# Fitting a minibinder to an MBL fold metallo-hydrolase

The site on this MBL fold metallo-hydrolase from Desulfovibrionaceae posed a problem of mixed chemistry: arginines, acidic groups and aromatic rings shared one surface, and a 66-residue binder had to accommodate them together. All structures and effects on binding described here were computed, not measured.

Target sequence: MKVCITHIFHNCFVLDAGTSSYVFDIPAKRFRTGRAFEALQKTIADQDVTVFFTHSHLDHFAPDYVEVCSTAKSLKAVISDDIEEMYPELSFRNALIVEPDEKYSYGDVEIETLMSNDLGVAFIFKTREGLKVYNGGDLACWDWETASPAERNFTRIFFEEAVNRIADRQVQIAFSNVDRRLQNLAGGPQFIDKVQPQVFVPTHAFGRTQWLEGIHEKLGLDKERCFIYRRPGDSMCFEVDISRKGQ

Starting binder: MKEYTDEELLKFIFEYELGLDPESDVHVVLKEMGDKEEAEELIKQIYEYFDKNPDKLEEYFEFFEK

A model of the two together, with the target as the first chain:
Amino acid sequence: MKVCITHIFHNCFVLDAGTSSYVFDIPAKRFRTGRAFEALQKTIADQDVTVFFTHSHLDHFAPDYVEVCSTAKSLKAVISDDIEEMYPELSFRNALIVEPDEKYSYGDVEIETLMSNDLGVAFIFKTREGLKVYNGGDLACWDWETASPAERNFTRIFFEEAVNRIADRQVQIAFSNVDRRLQNLAGGPQFIDKVQPQVFVPTHAFGRTQWLEGIHEKLGLDKERCFIYRRPGDSMCFEVDISRKGQ
Amino acid sequence: MKEYTDEELLKFIFEYELGLDPESDVHVVLKEMGDKEEAEELIKQIYEYFDKNPDKLEEYFEFFEK
């Protein structure tokens, strides 16, 4: 099936798949440029949208997301419970609140959550068409040189266990962290080697998307399997095999 | 603790390739400065600068879009 992915900012992307659009981690207003805001509203215009929020950090969560998505035909939200805890005054209209390590059916999607080693959840979801998608939020191998040996070991074990579980789901599309400031690229190569997605989207570039130039080579991927982007509104389309083998 | 000027803060953001996650930015700065308290203080001042100057944060991101 054909899918198209549009970059907005950081972990905010629009995945167009079949008759539905899936949006991830819309950032709060202070992290949005005018170009990013316009690109998001244009891309979701007249679409049936499901938005996923992985955690409550403001570069991943917009309290005003309903207004931001006002060009959409319809809007559903899937919201990590740490967001409800952080913003108890907010009312979440047409939303599912999710906990780590749980499974849900909501609208036309089946959802599985994993506990993140940063905050909130990572998402695995399956669309009505049978497309399986991973978005990690900030779940990554944050193996900083300056961290204690105990912290580094915990991070590596946590991430390895998470990656093994994700690999068992055989996702076709994966949005996962790649951060060139870490020697291990926040575990991007490890993730790709084990999970083997058909399409990989490196996240965690902030506004510094020039970091991603040539990154597919460091990840061991052909350009046709990796979405490399520069600006809000950059888009690429992929052909994805949604075969039912390996359930 | 040193009080940095706005020009110094902006220079550090570009030199150290700082993002938006204070925890991760502290690790990058700590590697360069070698002192955790000084690194945390620099990151605190950078974030306070953007809190007081939201238009400057938008300009910062717009710079990379060109």
């Amino acid at each position: 099936m054909k899918v198209c992915i549009t970059h907005i900012f950081h972990n905010c992307f629009v995945l167009d798949a079949g008759t539905s659009s899936y949006v991830f981690d819309i950032p709060a207003k202070r992290f949005r440029t005018g170009r990013a805001f316009e690109a998001l509203q244009k891309t979701i215009a007249d679409q049936d949208v499901t938005v996923f929020f992985t955690h409550s950090h403001l570069d991943h969560f917009a309290p005003d997301y309903v207004e931001v998505c006002s060009t959409a035909k319809s809007l559903k939200a899937v919201i990590s419970d740490d967001i409800e805890e952080m913003y108890p005054e907010l009312s979440f209209r047409n939303a599912l609140i999710v906990e780590p390590d749980e499974k849900y059916s909501y609208g036309d999607v089946e959802i599985e959550t994993l506990m993140s080693n940063d905050l909130g959840v990572a998402f695995i979801f399956k669309t009505r068409e049978g497309l399986k998608v991973y978005n990690g939020g900030d779940l990554a191998c944050w193996d900083w040189e300056t961290a204690s040996p105990a912290e580094r070991n915990f991070t590596r074990i946590f991430f390895e266990e998470a990656v093994n579980r994700i690999a068992d789901r055989q996702v076709q599309i994966a949005f996962s962290n790649v951060d060139r400031r870490l020697q291990n690229l926040a575990g991007g190569p490890q993730f790709i080697d084990k999970v083997q997605p058909q399409v990989f989207v490196p996240t965690h570039a902030f506004g510094r998307t020039q970091w991603l130039e040539g990154i597919h080579e460091k990840l061991g991927l052909d350009k046709e399997r990796c979405f490399i982007y520069r600006r809000p509104g950059d888009s690429m389309c992929f052909e994805v095999d949604i075969s039912r083998k390996g359930q | 603790m040193k009080e940095y000027t706005d020009e110094e803060l902006l220079k550090f953001i570009f030199e150290y390739e700082l993002g938006l996650d204070p925890e991760s930015d502290v690790h990058v700065v700590l590697k360069e400065m070698g002192d955790k308290e000084e690194a945390e203080e620099l990151i605190k001042q950078i974030y306070e600068y953007f809190d007081k100057n939201p238009d400057k944060l938008e300009e910062y991101f717009e710079f990379f879009e060109k």

Each design was made from, and compared with, the best so far, called the incumbent. Residues belong to the binder unless identified as the target's.

## Helix 2, the preceding loop and the C-terminal region

The first design carried S24K/F64L/K66E. S24 had touched target W144 and hydrogen-bonded to target R181, F64 had rested against target G207 and R208, and K66 had grazed target R230. The combination was predicted to be advantageous and became the incumbent. K24 formed salt bridges with target D118 and D138 and lay against target W142, W144 and H204, while L64 and E66 gained backbone hydrogen bonds. Lysine's reach plausibly helped, although this comparison could not separate the edits.

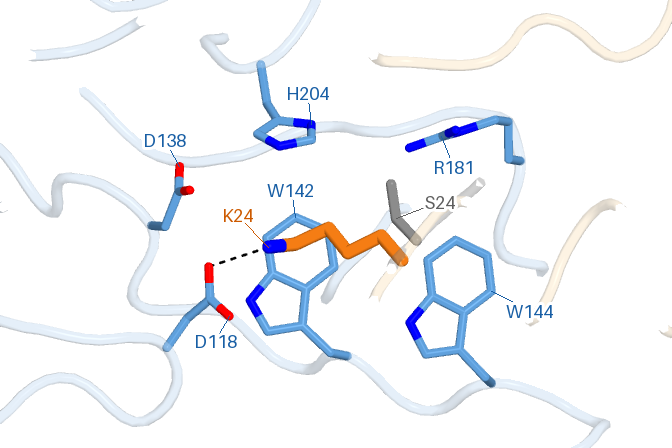
S24K near target D118, D138, W142 and W144, with the old side chain gray, the new one orange and target residues blue. In every panel, a dashed line is a polar contact in that particular model; the discussion ignores those that don't recur across predictions.

Next, L20S replaced a loop leucine that had no persistent target contact. The calculation favored it, and it was carried forward. S20 settled against target F206, as did F61, and E17 gained packing against target R180. The smaller residue may have let the loop seat more closely.

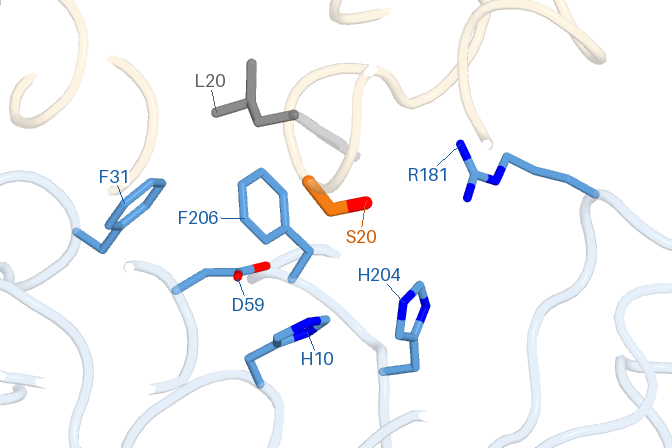
L20S among target F31, R181, H204 and F206.

L30Y/L57I/E62S altered the contacts of L30 with target T146, L57 with target R30 and F31, and E62 with target T33. The set was predicted to be tolerated without gain, so the incumbent stayed. Y30 still met target T146, but I57 and S62 scarcely reached the target, suggesting that their predecessors' contacts contributed little.

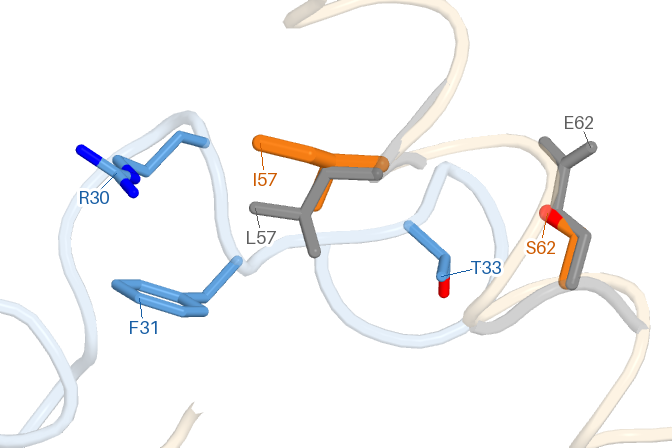
L57I and E62S beside target R30, F31 and T33.

D21N removed a negative loop charge lying near target D118 and D138. The calculation was indifferent, and the edit was not kept. N21 only brushed target H57 and D118. Relieving the apparent repulsion brought no benefit, perhaps because it had been weak.

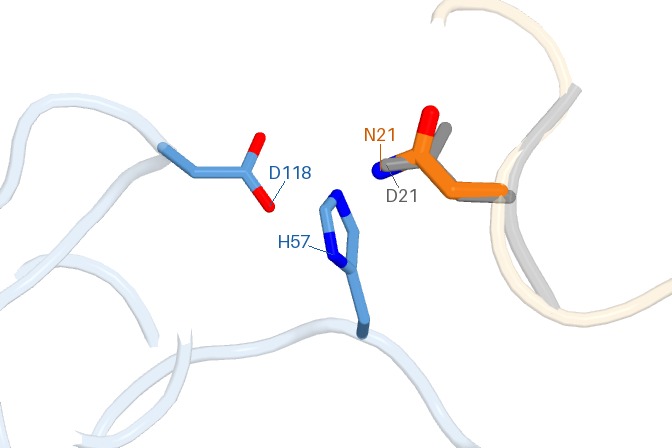
D21N with target H57 and D118.

K24S restored serine in helix 2, where lysine had bridged target D118 and D138 and touched target W142 and W144. This reversal was predicted to be severely damaging, and K24 stayed. Of those partners, serine retained only target W144. It was probably too short to occupy this acidic, aromatic pocket.

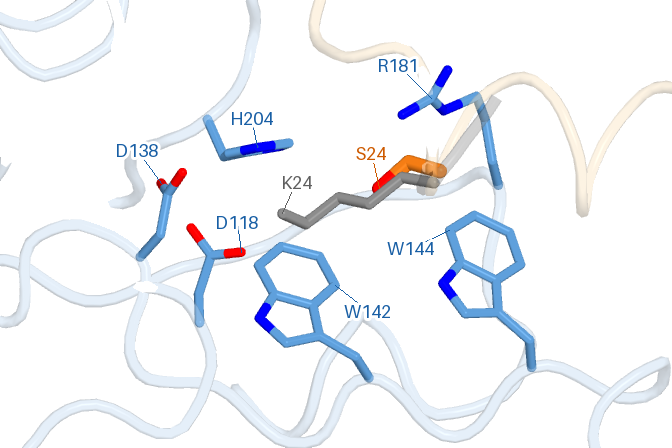
K24S facing target D118, D138, W142 and W144.

## The loop and helix 4 around target F206 and R208

In L18F/G19A/E66R, the original L18 and E66 had made backbone hydrogen bonds to target R208 and R231, respectively, while G19 had skimmed target F31 and F206. The design was disfavored by the calculation and dropped. Both bonds survived and A19 met target F206, but K24 lost its bridge to target D138, and E65 its packing against target R35. These indirect losses may have contributed, though no single edit could be blamed.

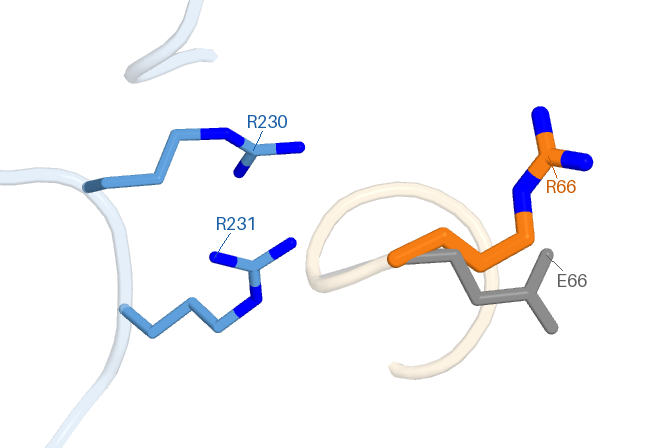
E66R alongside target R230 and R231.

Y60F removed the helix 4 hydroxyl that had hydrogen-bonded to target R208. The predicted effect was neutral, leaving the incumbent in place. F60 made only glancing contact with that arginine, so the bond appeared dispensable.

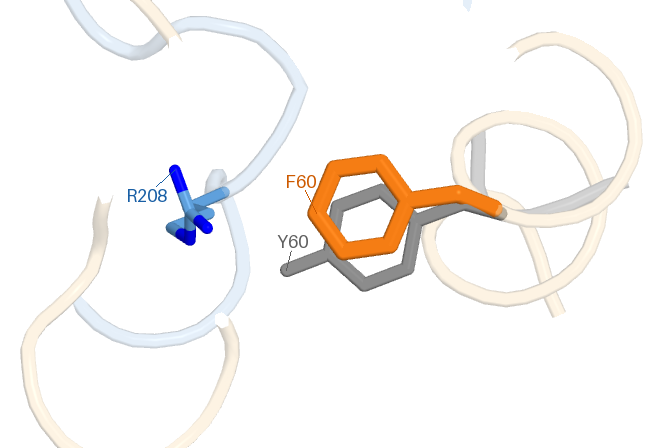
Y60F next to target R208.

L18I/D21L/K31E changed L18, backbone-bonded to target R208; D21, near target D118 and D138; and K31, salt-bridged from helix 2 to target E145. The calculation strongly disfavored the set, which was discarded. The binder shifted, I18 lost the backbone bond, and E17 lost its links to target R180 and R181. L21 reached target H204 and F206, but E31 faced a like charge in target E145. Repulsion and loop displacement were both plausible causes.

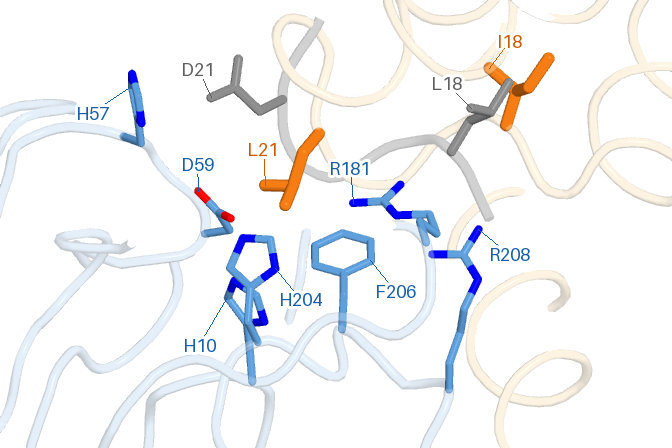
D21L and L18I with target H204, F206 and R208.

I13Y/G19F/S20F placed aromatic rings in helix 1 and the loop. I13 had lightly touched target R208, G19 had grazed target F31 and F206, and S20 had leaned on target F206. The edits were predicted to be tolerated but were not adopted. F19 spread across target H10, R181, H204, F206 and R208, and F20 met target F31 and F206, while K24 lost its bridge to target D138. The contacts did not explain why so much added packing brought no gain.

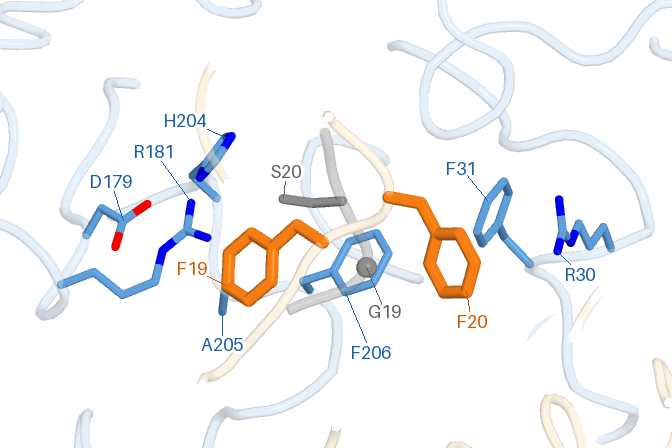
G19F and S20F amid target F31, R181, H204 and F206.

L57W enlarged a helix 4 residue resting on target R30 and F31. The calculation showed no preference, so leucine remained. Tryptophan kept both contacts and added target F206, suggesting spare room here but little reward for filling it.

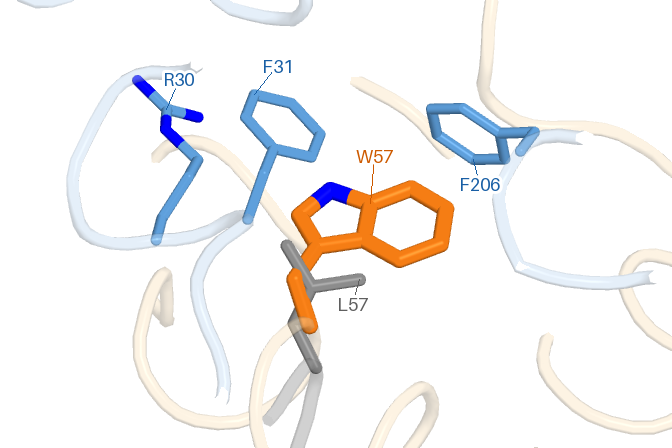
L57W near target R30, F31 and F206.

## The charged contacts

E66K reversed the charge of the terminal residue, whose link to target R231 had been a backbone hydrogen bond. It was predicted to be tolerated, and the incumbent stood. K66 made backbone bonds to target R230 and R231. Such bonds need no particular side chain, which probably explained the insensitivity to charge.

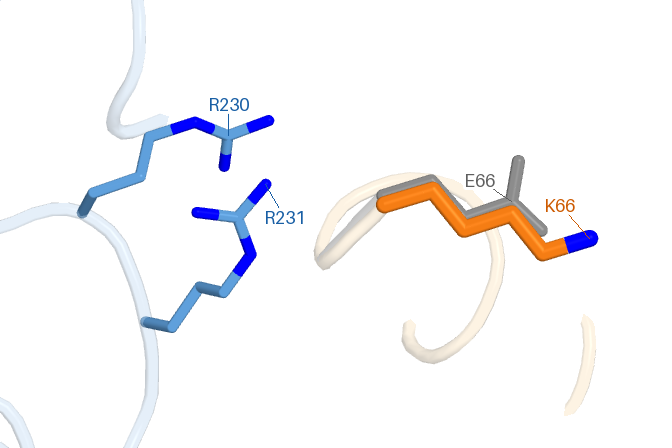
E66K beside target R230 and R231.

K24H replaced the lysine that had paired with target D118 and D138 and lain against target W142 and W144. Histidine was neither favored nor disfavored, and lysine was retained. H24 lost both salt bridges but still touched both tryptophans. Since serine had missed target W142, filling the space against these rings seemed more important than forming the bridges.

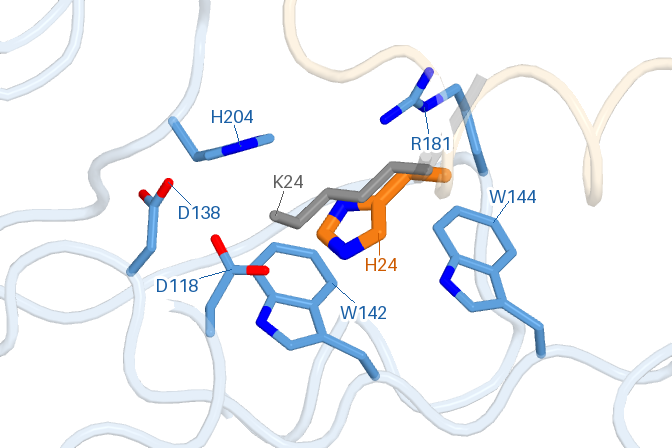
K24H among target D118, D138, W142 and W144.

E65Q exchanged an acid for an amide in helix 4. E65 had hydrogen-bonded to target T33, salt-bridged to target R35, and nestled against both and target P232. The edit was predicted to be highly damaging and was rejected. Q65 kept only the contact with target P232 and a backbone bond to target R231, while neighboring E66 lost its own backbone bond. Because glutamine is nearly the same size, the loss most likely reflected the missing carboxylate.

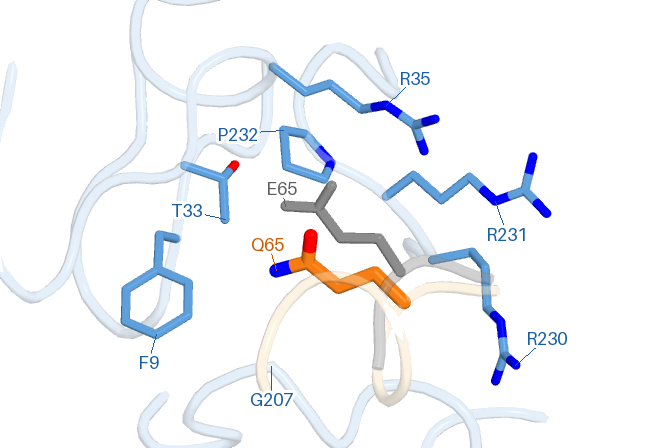
E65Q with target T33, R35, R231 and P232.

E17D shortened a loop acid that had salt-bridged to target R180 and touched target R181 and R208. The change was predicted to be tolerated, without displacing the incumbent. D17 bridged both target R180 and R208 and preserved a backbone bond to target R181. The flexible arginines apparently accommodated either length.

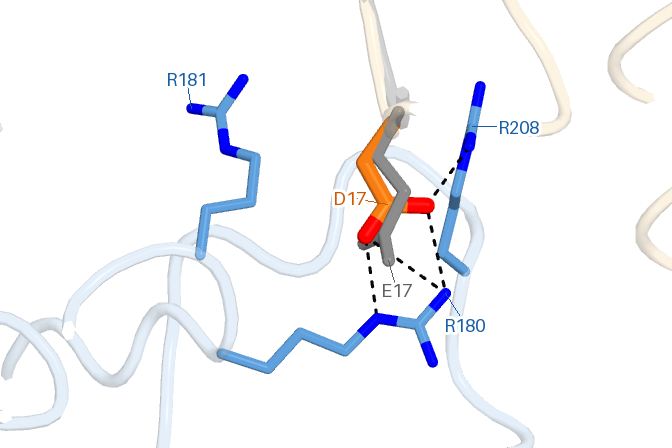
E17D amid target R180, R181 and R208.

D21L/F61W/E65N altered D21 near target D118 and D138, F61 against target F9, F31 and F206, and E65 at target T33, R35 and P232. The design was heavily disfavored by the calculation and set aside. L21 touched target H57 and D59, W61 traded target F9 and F31 for target G207 and R208, and N65 retained only the backbone bond to target R231. Given E65Q, losing that carboxylate could have sufficed; the other edits' effects remained unresolved.

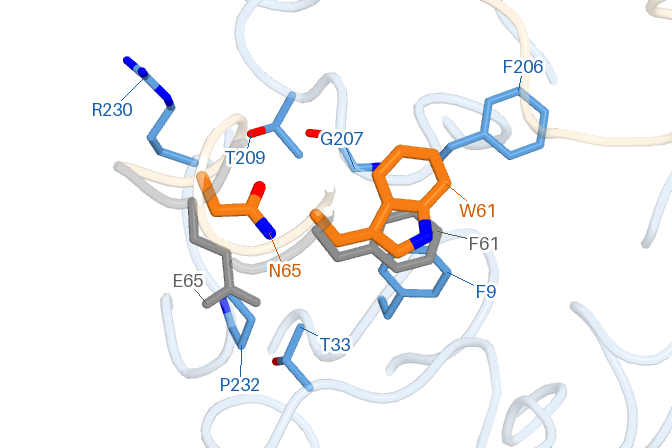
E65N and F61W near target F9, T33, F206 and P232.

## The interface as a whole

The best design carried L20S/S24K/F64L/K66E. The calculation strongly favored it over the start and modelled its interface with confidence.

Final binder: MKEYTDEELLKFIFEYELGSDPEKDVHVVLKEMGDKEEAEELIKQIYEYFDKNPDKLEEYFEFLEE

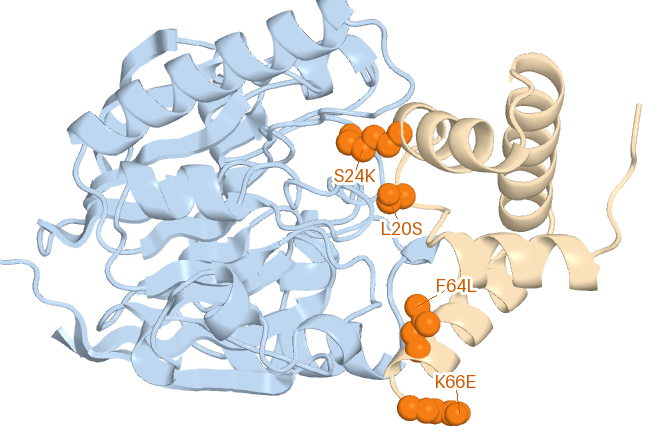
The final complex, with the target pale blue, the binder pale orange and side chains differing from the start as orange spheres.

The predictions favored two anchors: a residue at 24 large enough to meet target W142 and W144, either lysine or histidine, and glutamate at 65 facing target T33 and R35. In the loop, they preferred serine to leucine at 20 and accepted either acid at 17 beside target R180. F61 among the target's phenylalanines and K31 opposite target E145 looked worth preserving, although neither was edited alone.

The calculations argued against shrinking residue 24 to serine or neutralizing residue 65 and, less conclusively, against replacing L18 or placing an acid at 31. Extra aromatic bulk in the loop or at 57 offered no predicted improvement in binding.